Biochemist: The binder covers a mostly helical patch, with adjoining strand residues, on a bacterial MarR family transcriptional regulator.

The target is: MPKDDDILLDLNQFFPYQLSILAQQVTEFIAKIYEKHGLTRTDWRVLAAVGFHGEISARDICKFTRLEKMPVSRAIAKLIRAGLLLQHPGSLDRRTNVLNLTSEGAKVHQHIIPLVKAQEERLLEGLSTQEREQLKALTVKLGQQLEVATK

The starting 70-residue minibinder is: NIVLSNSEDDEAIEEFLDIVEDFINYLKDQGYDVDSELYVYDLGDNHLFVYEVTADDVTYIFRLLPRKPQ

A model of the two together, with the target as the first chain:
């Protein structure tokens, strides 16, 4: 097929594809840590969101994590059954159900945090300090640009 | 160490959520604007799972009852 007249897309040079592949690789690299504790990625992200916010609704978990409602519901159900989360009417709005960590959930969360932070350091150790700062800044800049464009 | 629910309980919960998810997808395929929410009630030894699905003005309620307390 003649290349000169065709419009071709080389996926390996297409930034959205490159970003998608890198995100998958990063996710798998970090996942090694919480998978040892029986948590899926969604389980961990829900647990971490509750641990960070203290009291948070499933709706707000979806907003902060950008997860869909059904995956979050599955994780909540599992984590409550495992004794790591509890659900109750909200302090500010009793119609809204909110989630908190149980004492065991807090122990699990606090145990995993330093391990995932250490794994993050291993992920980034091949980058200079300047490269890490630039990557973070560009990631934030692009994300903010996309939020404006989609609003 | 993290101890999750036994596989029997997890399978029942997953089947329940699969049924709810299939129903939500069916409603979305029919053109409805769907809202939903999971409620989990602590019964002491067991839990009651209730999933509410609202399409326009109609609310459908799915319940997963405890199997164990016999």
């Amino acid at each position: 097929m003649p290349k000169d007249d065709d419009i071709l897309l080389d996926l390996n040079q297409f930034f959205p594809y490159q970003l998608s592949i890198l995100a998958q690789q990063v996710t798998e690299f970090i996942a090694k840590i919480y998978e040892k504790h029986g948590l899926t990625r969604t389980d961990w992200r829900v647990l971490a969101a509750v641990g960070f916010h203290g009291e948070i609704s499933a709706r707000d978990i979806c907003k902060f994590t950008r997860l869909e409602k059904m995956p979050v519901s599955r994780a909540i159900a599992k984590l409550i059954r495992a004794g790591l989360l509890l659900q109750h009417p909200g302090s500010l709005d009793r119609r809204t159900n909110v989630l908190n960590l149980t004492s065991e959930g807090a122990k699990v969360h606090q145990h995993i945090i330093p391990l995932v932070k250490a794994q993050e350091e291993r992920l980034l150790e091949g980058l200079s300090t300047q490269e890490r700062e630039q990557l973070k800044a560009l990631t934030v800049k692009l994300g903010q640009q996309l939020e404006v464009a989609t609003k | 160490n993290i101890v999750l629910s036994n596989s029997e309980d997890d399978e029942a919960i997953e089947e329940f959520l699969d049924i709810v998810e299939d129903f939500i997808n069916y409603l979305k395929d029919q053109g409805y604007d769907v809202d939903s929410e999971l409620y989990v009630y602590d019964l002491g030894d067991n839990h009651l799972f209730v999933y509410e699905v609202t399409a326009d003005d109609v609310t459908y309620i799915f319940r997963l009852l405890p199997r164990k307390p016999q």

How do they meet?

Structural biologist: The binder's first helix lies against target Met70, Arg74 and Arg81, while its first strand runs past Lys69, Gln87 and Asn97. All structures here are computed, and each substitution's effect is inferred from those predictions rather than measured.

Biochemist: Binder Asp18 and Glu21 form salt bridges with target Arg74, and Glu21 also touches Met70. Asp18 to Glu with Glu21 to Ser: keep, cut, or indifferent?

Structural biologist: Cut; predicted binding worsens, and no reliable pose emerges. Serine loses both charge and reach, though the longer acid at 18 may also contribute.

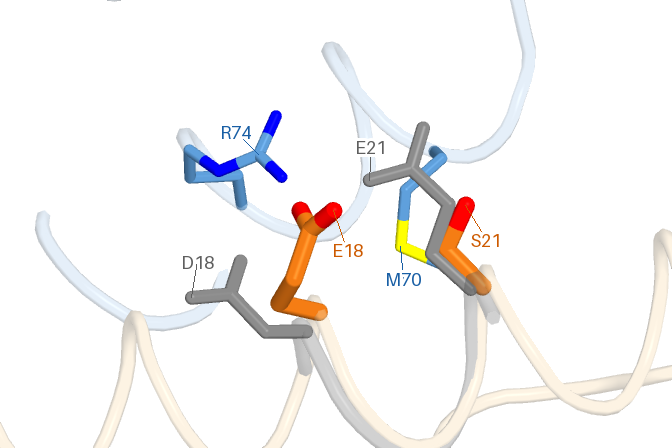
Glu21 to Ser and Asp18 to Glu near target Met70 and Arg74, with old side chains gray, new ones orange and target residues blue. These views use one predicted model apiece and draw its polar contacts as dashes; the text follows the consensus of the predictions, so the two can differ.

Biochemist: Binder Ile2 has no stable contact, Glu14 pairs with target Arg74, and Tyr39 rests on Asn97. What is the expected outcome of Ile2 to Leu, Glu14 to Gln and Tyr39 to Leu?

Structural biologist: Probably improved binding, so this becomes the working design. Gln14 packs against and hydrogen-bonds to target Arg74. Binder Leu39 only grazes Gln87 and Asn97, Leu2 stays free, and Glu37 gains a hydrogen bond to Asn97. With two acids already on Arg74, a neutral partner may suffice, but the credit cannot be divided.

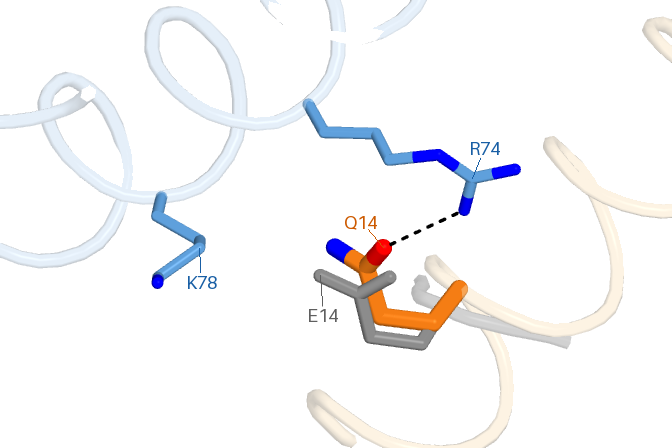
Glu14 to Gln beside target Arg74 and Lys78.

Biochemist: Binder Leu17 lies on target Met70 and Arg74; Leu38 covers Ser73 and Ala77, its backbone bonded to Gln87. Are Leu17 to Glu and Leu38 to Asn likely to make the binder stickier?

Structural biologist: No, likely far less sticky, with no dependable pose. Burying polar groups where leucines were is probably costly.

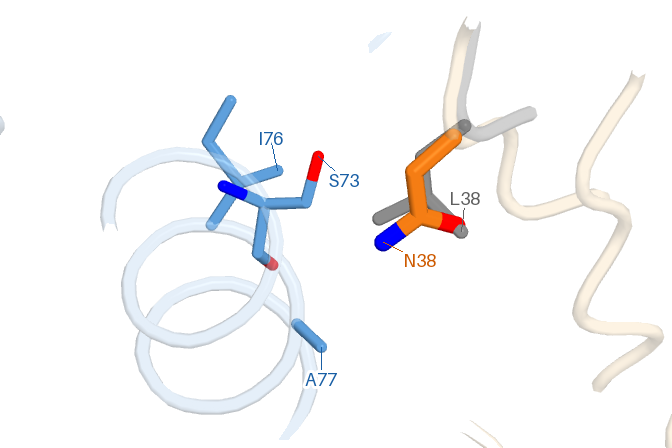
Leu38 to Asn, overlaid on the earlier pose, with target Ser73, Ile76 and Ala77.

Biochemist: Binder Leu4 has no lasting contact, and Ser36 makes a backbone hydrogen bond to target Lys69. With Leu4 to Lys and Ser36 to Gln, is binding tightened or loosened?

Structural biologist: Tightened, by the look of the prediction, and both carry forward. Gln36 packs on target Lys69, Lys4 finds no partner, and binder Asp10 loses a salt bridge to Arg81. Glutamine's reach may help, though the contacts hardly explain the gain.

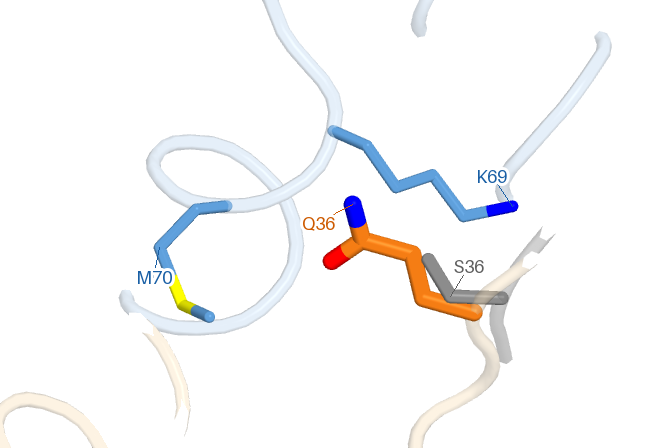
Ser36 to Gln near target Lys69 and Met70.

Biochemist: Binder Val3 brushes target His37, Gly38 and Leu39, while Ile13 sits on Arg81. Would ordering Val3 to Pro with Ile13 to Val give me a better binder?

Structural biologist: Yes, a better one in the model, and our new working design. Pro3 settles on target Leu84 and Glu104, and Val13 still meets Arg81. Binder Asp10 regains its salt bridge, and Gln14 adds a hydrogen bond to Arg74's backbone. Proline may stiffen the loop usefully.

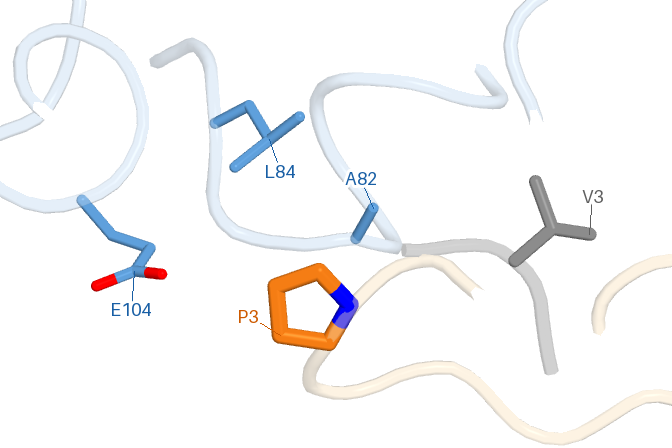
Val3 to Pro, the old binder overlaid on the new pose, with target Ala82, Leu84 and Glu104.

Biochemist: Binder Pro3 touches target Leu84 and Glu104, Gln36 touches Lys69, and Leu39 now rests on Asn97. Hypothetically, would Pro3 to Val, Gln36 to Ser and Leu39 to Tyr make binding worse or better?

Structural biologist: Much worse, as predicted binding goes. Val3 meets target Leu39 and Leu84, Ser36 regains its backbone bond, and Tyr39 stays on Asn97. Despite new polar contacts to Lys69 and Arg81, binder Leu38 leaves target Ile76 and Ala77, which may matter more.

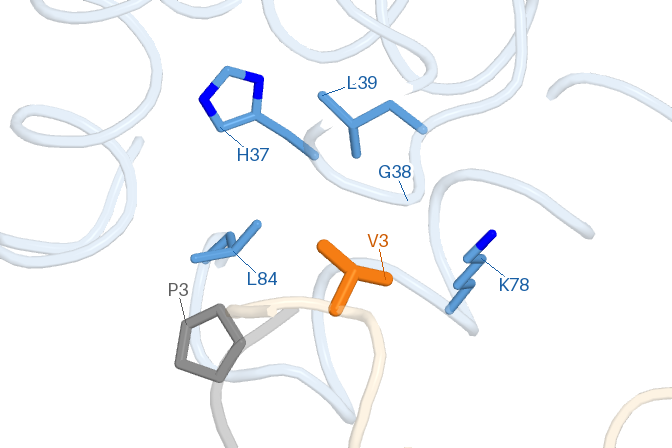
Pro3 to Val, the old binder overlaid on the new pose, with target His37, Gly38, Leu39, Lys78 and Leu84.

Biochemist: Binder Asp10 pairs with target Arg81, and Asp18 and Glu21 with Arg74. What is your call on Asp10 to Leu, Asp18 to Glu and Glu21 to Gln?

Structural biologist: Cut; predicted binding worsens sharply, without a trustworthy pose. Removing two negative charges facing arginines is a plausible cause.

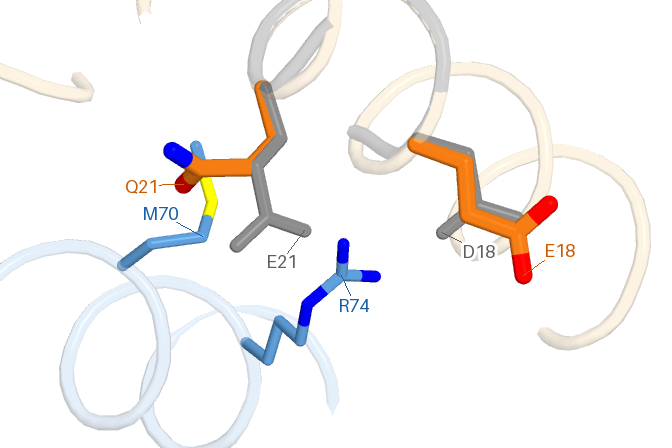
Glu21 to Gln and Asp18 to Glu, overlaid on the earlier pose, with target Met70 and Arg74.

Biochemist: Binder Lys4 skims target Arg81 and Ala82, Glu21 meets Met70 and Arg74, and Leu38 covers Ser73, Ile76 and Ala77. What do you expect from Lys4 to Glu, Glu21 to Asn and Leu38 to Tyr?

Structural biologist: Probably greatly diminished binding; the model cannot place it reliably. Asparagine cannot form the salt bridge, and tyrosine may crowd the target helix.

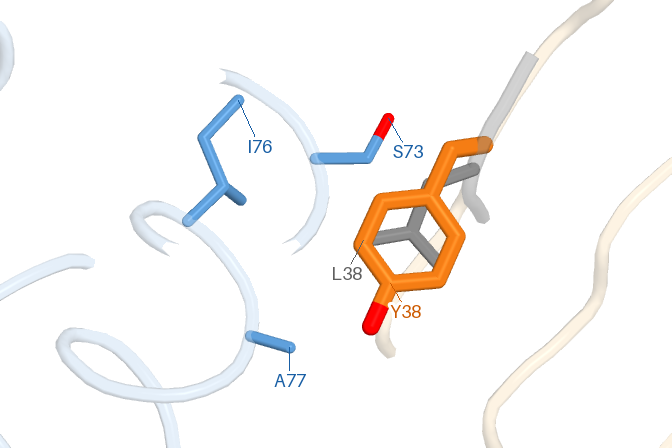
Leu38 to Tyr, overlaid on the earlier pose, with target Ser73, Ile76 and Ala77.

Biochemist: Are Gln36 to Ser and Leu39 to Tyr alone, facing target Lys69 and Asn97, likely to make it stickier?

Structural biologist: No, likely much less sticky, even with Pro3 retained. Ser36 bonds to target Lys69 through its backbone, Tyr39 contacts Asn97, and binder Asp35 pairs with Lys69. But Glu37 loses Asn97 and Leu38 again leaves Ile76 and Ala77, suggesting that this pair shifts the strand.

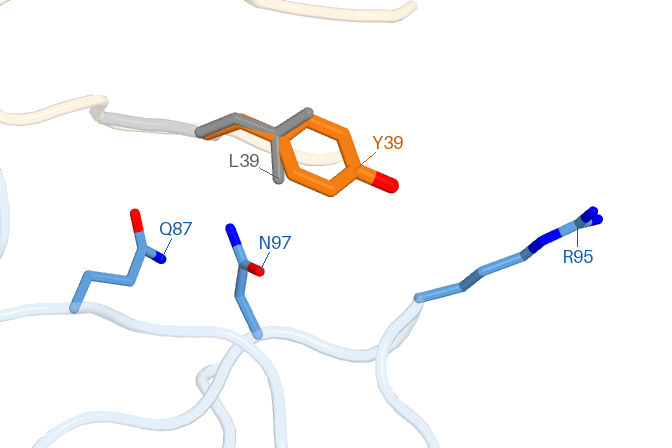
Leu39 to Tyr near target Gln87, Arg95 and Asn97.

Biochemist: Binder Leu2 now lies against target Leu39, Lys78 and Ala82; Gln14 bonds to Arg74, and binder Leu39 meets Asn97. Do Leu2 to Lys, Gln14 to Leu and Leu39 to Met tighten or loosen binding?

Structural biologist: The prediction points to loosening. Lys2 and Leu14 make no stable contact, and Met39 only grazes target Gln87 and Asn97. Leucine cannot supply glutamine's side-chain hydrogen bonds, and lysine may suit the largely nonpolar site poorly.

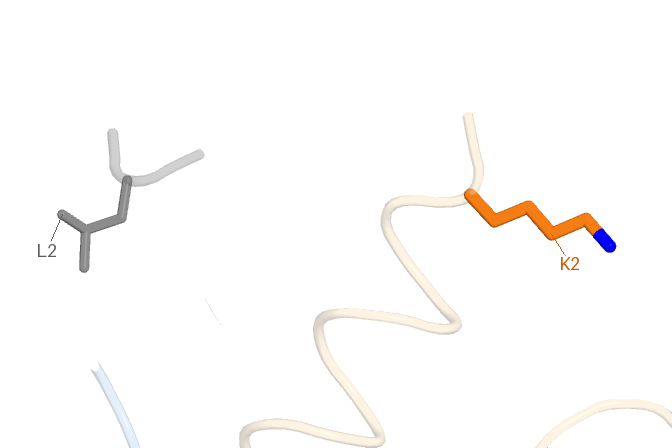
Leu2 to Lys, the old binder overlaid on the new pose, with no target residue near enough to draw.

Biochemist: Binder Leu17 contacts target Met70 and Arg74, Leu39 contacts Asn97, and Phe49 contacts Ala77 and Arg81. Would Leu17 to Ala, Leu39 to Tyr and Phe49 to Tyr be a better order?

Structural biologist: No, a far worse binder by prediction. Both tyrosines keep those partners, but Ala17 no longer reaches target Met70, binder Gln14 loses its backbone-mediated bonds with Arg74, and Leu38 leaves Ile76. Alanine may leave a gap, though Tyr39 is also suspect.

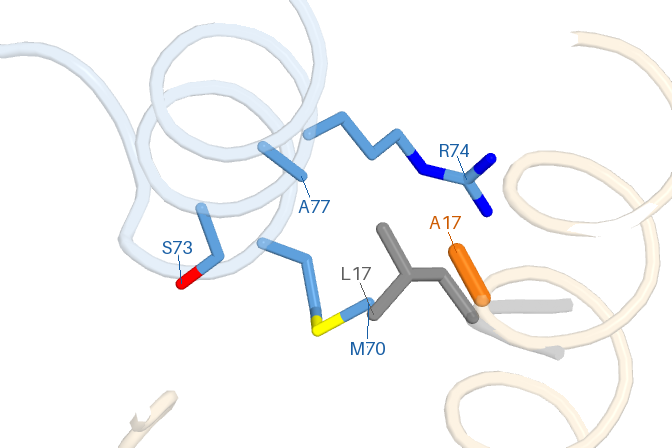
Leu17 to Ala with target Met70, Ser73, Arg74 and Ala77.

Biochemist: Binder Glu21 meets target Met70 and Arg74, and Gln36 rests on Lys69. Hypothetically, would Glu21 to Tyr with Gln36 to Trp be worse or better?

Structural biologist: Far worse in the model. The rings pack on target Met70 and Lys69, respectively, but the salt bridge from 21 disappears and binder Val20 loses Met70. Bulk apparently does not replace charge.

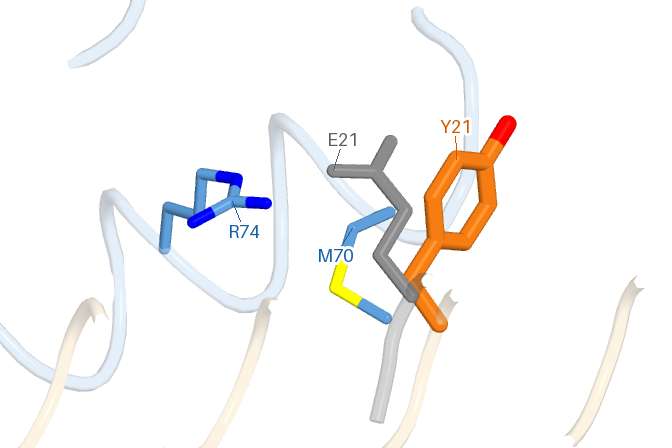
Glu21 to Tyr beside target Met70 and Arg74.

Biochemist: Binder Gln14 and Glu21 engage target Arg74, and Glu37 hydrogen-bonds to Asn97. Keep or cut Gln14 to Tyr, Glu21 to Met and Glu37 to Thr?

Structural biologist: Cut; computed binding drops steeply. Tyr14 lies on target Arg74 and Lys78, Met21 retains only Met70, and Thr37 has no stable partner. All three give up polar interactions, the likely cost.

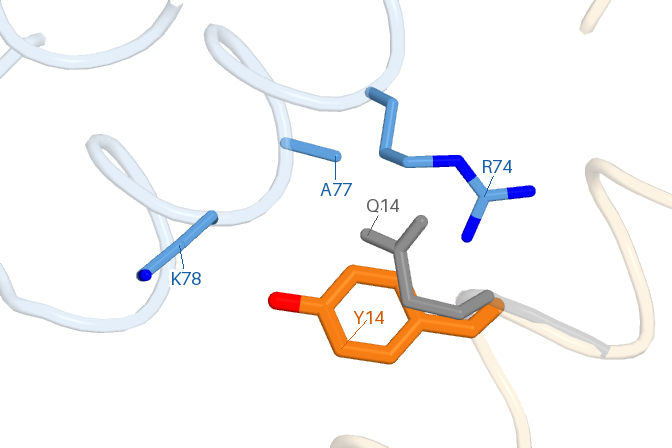
Gln14 to Tyr with target Arg74, Ala77 and Lys78.

Biochemist: Binder Ser5 grazes target Arg81, and Asp18 pairs with Arg74. What is expected of Ser5 to Thr and Asp18 to Trp?

Structural biologist: Probably diminished binding. Thr5 only brushes target Arg81 and Ala82. Trp18 packs on Arg74 without a salt bridge, and binder Gln14 loses its backbone-mediated bonds there, so the polar network seems weakened.

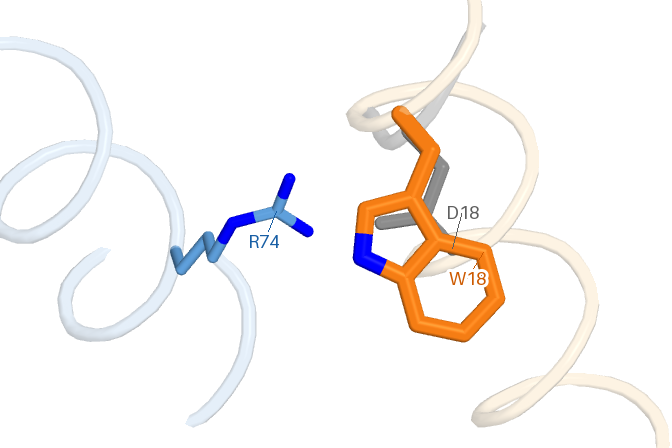
Asp18 to Trp beside target Arg74.

Biochemist: Binder Leu39 touches target Asn97, while Tyr51 packs on Met70 and Ser73 and hydrogen-bonds to the latter. Are Leu39 to Ile and Tyr51 to Arg likely to add stickiness?

Structural biologist: No, likely far less sticky, with no credible pose. Arginine removes the ring and brings positive charge to an already basic surface, though isoleucine may contribute.

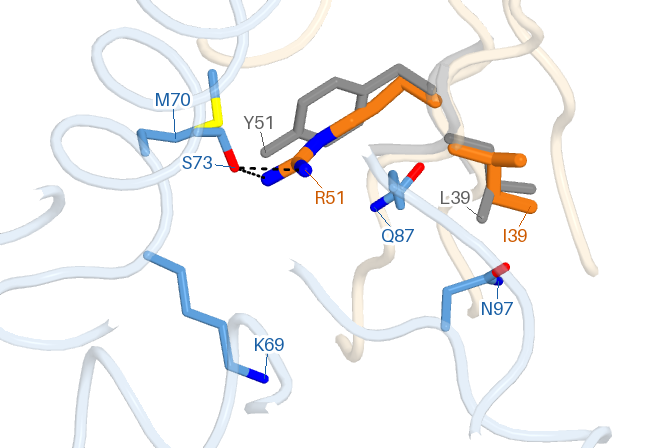
Tyr51 to Arg and Leu39 to Ile with target Lys69, Met70, Ser73, Gln87 and Asn97.

Biochemist: Binder Leu38 covers target Ser73, Ile76 and Ala77, Val40 touches Ile80, and both backbones bond to Gln87. With Leu38 to Phe and Val40 to Lys, is binding tightened or loosened?

Structural biologist: Greatly loosened, judging by the prediction, which leaves the pose uncertain. Phenylalanine may be too bulky, and lysine is a poor match for isoleucine.

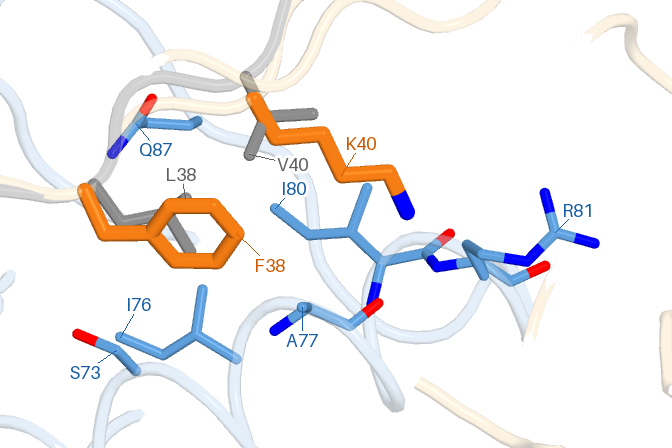
Leu38 to Phe and Val40 to Lys, overlaid on the earlier pose, with target Ser73, Ile76, Ala77, Ile80, Arg81 and Gln87.

Biochemist: Binder Asn1 skims target His37 and Gly38, Leu17 lies on Met70 and Arg74, and Leu39 on Asn97. Would ordering Asn1 to His, Leu17 to Arg and Leu39 to Trp get me a better binder?

Structural biologist: No, a much worse one is predicted, with no reliable placement. Arg17 could repel target Arg74, and tryptophan could disturb the strand.

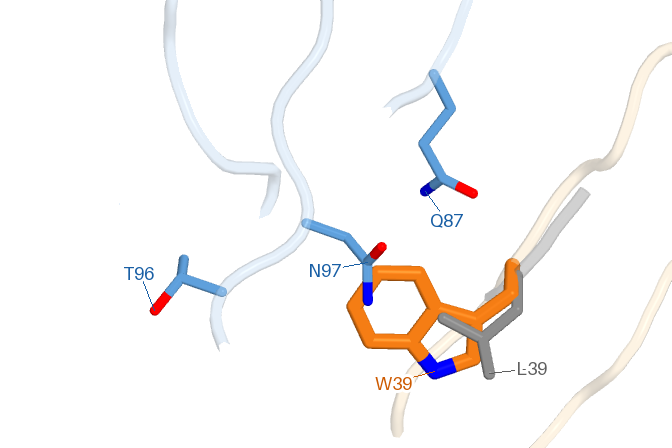
Leu39 to Trp, overlaid on the earlier pose, with target Gln87, Thr96 and Asn97.

Biochemist: Binder Asn6 brushes target Arg81, Asp18 pairs with Arg74, and Val40 meets Ile80 and Gln87. Hypothetically, would Asn6 to Glu, Asp18 to Phe and Val40 to Leu be worse or better?

Structural biologist: Far worse, the model suggests, and no dependable pose forms. Phenylalanine forfeits a salt bridge, and leucine may overfill valine's space.

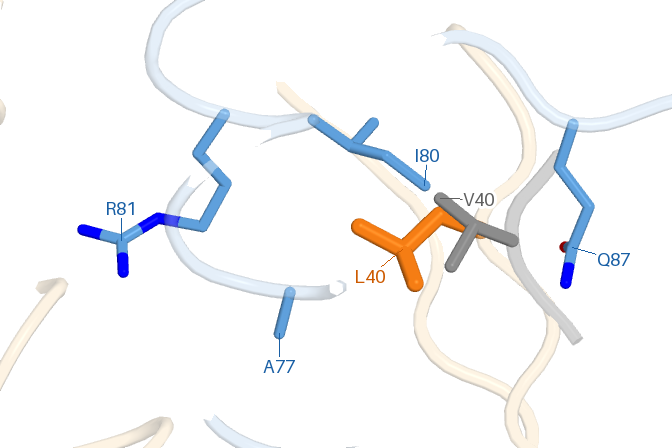
Val40 to Leu with target Ala77, Ile80, Arg81 and Gln87.

Biochemist: Which design comes out best?

Structural biologist: The working design, carrying Leu2, Pro3, Lys4, Val13, Gln14, Gln36 and Leu39. Its modelled interface is confident, and its predicted binding is far better than at the start.

Its sequence is: NLPKSNSEDDEAVQEFLDIVEDFINYLKDQGYDVDQELLVYDLGDNHLFVYEVTADDVTYIFRLLPRKPQ

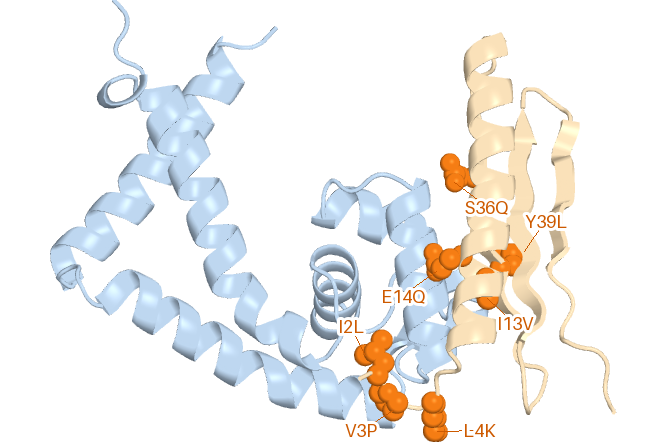
The final complex, target pale blue and binder pale orange, with side chains that differ from the start as orange spheres.

Biochemist: So what does this target want?

Structural biologist: The predictions favor polar partners for its arginines around a snug hydrophobic center, though substitutions came in groups, so individual preferences remain inferences. Target Arg74 takes binder acids at 18 and 21 plus glutamine at 14, while Arg81 takes Asp9 and Asp10. Binder Leu17, Val20, Leu38, Val40, Phe49 and Tyr51 cover target Met70, Ser73, Ile76, Ala77 and Ile80, with the backbone at 38 and 40 bonded to Gln87. At the edges, binder Leu2 and Pro3 seat the loop, and Gln36 with Leu39 appears to keep the strand in place. Avoid neutralizing binder 18 or 21, putting charge at 17, 40 or 51, shrinking 17, or placing aromatic rings at 38 or 39.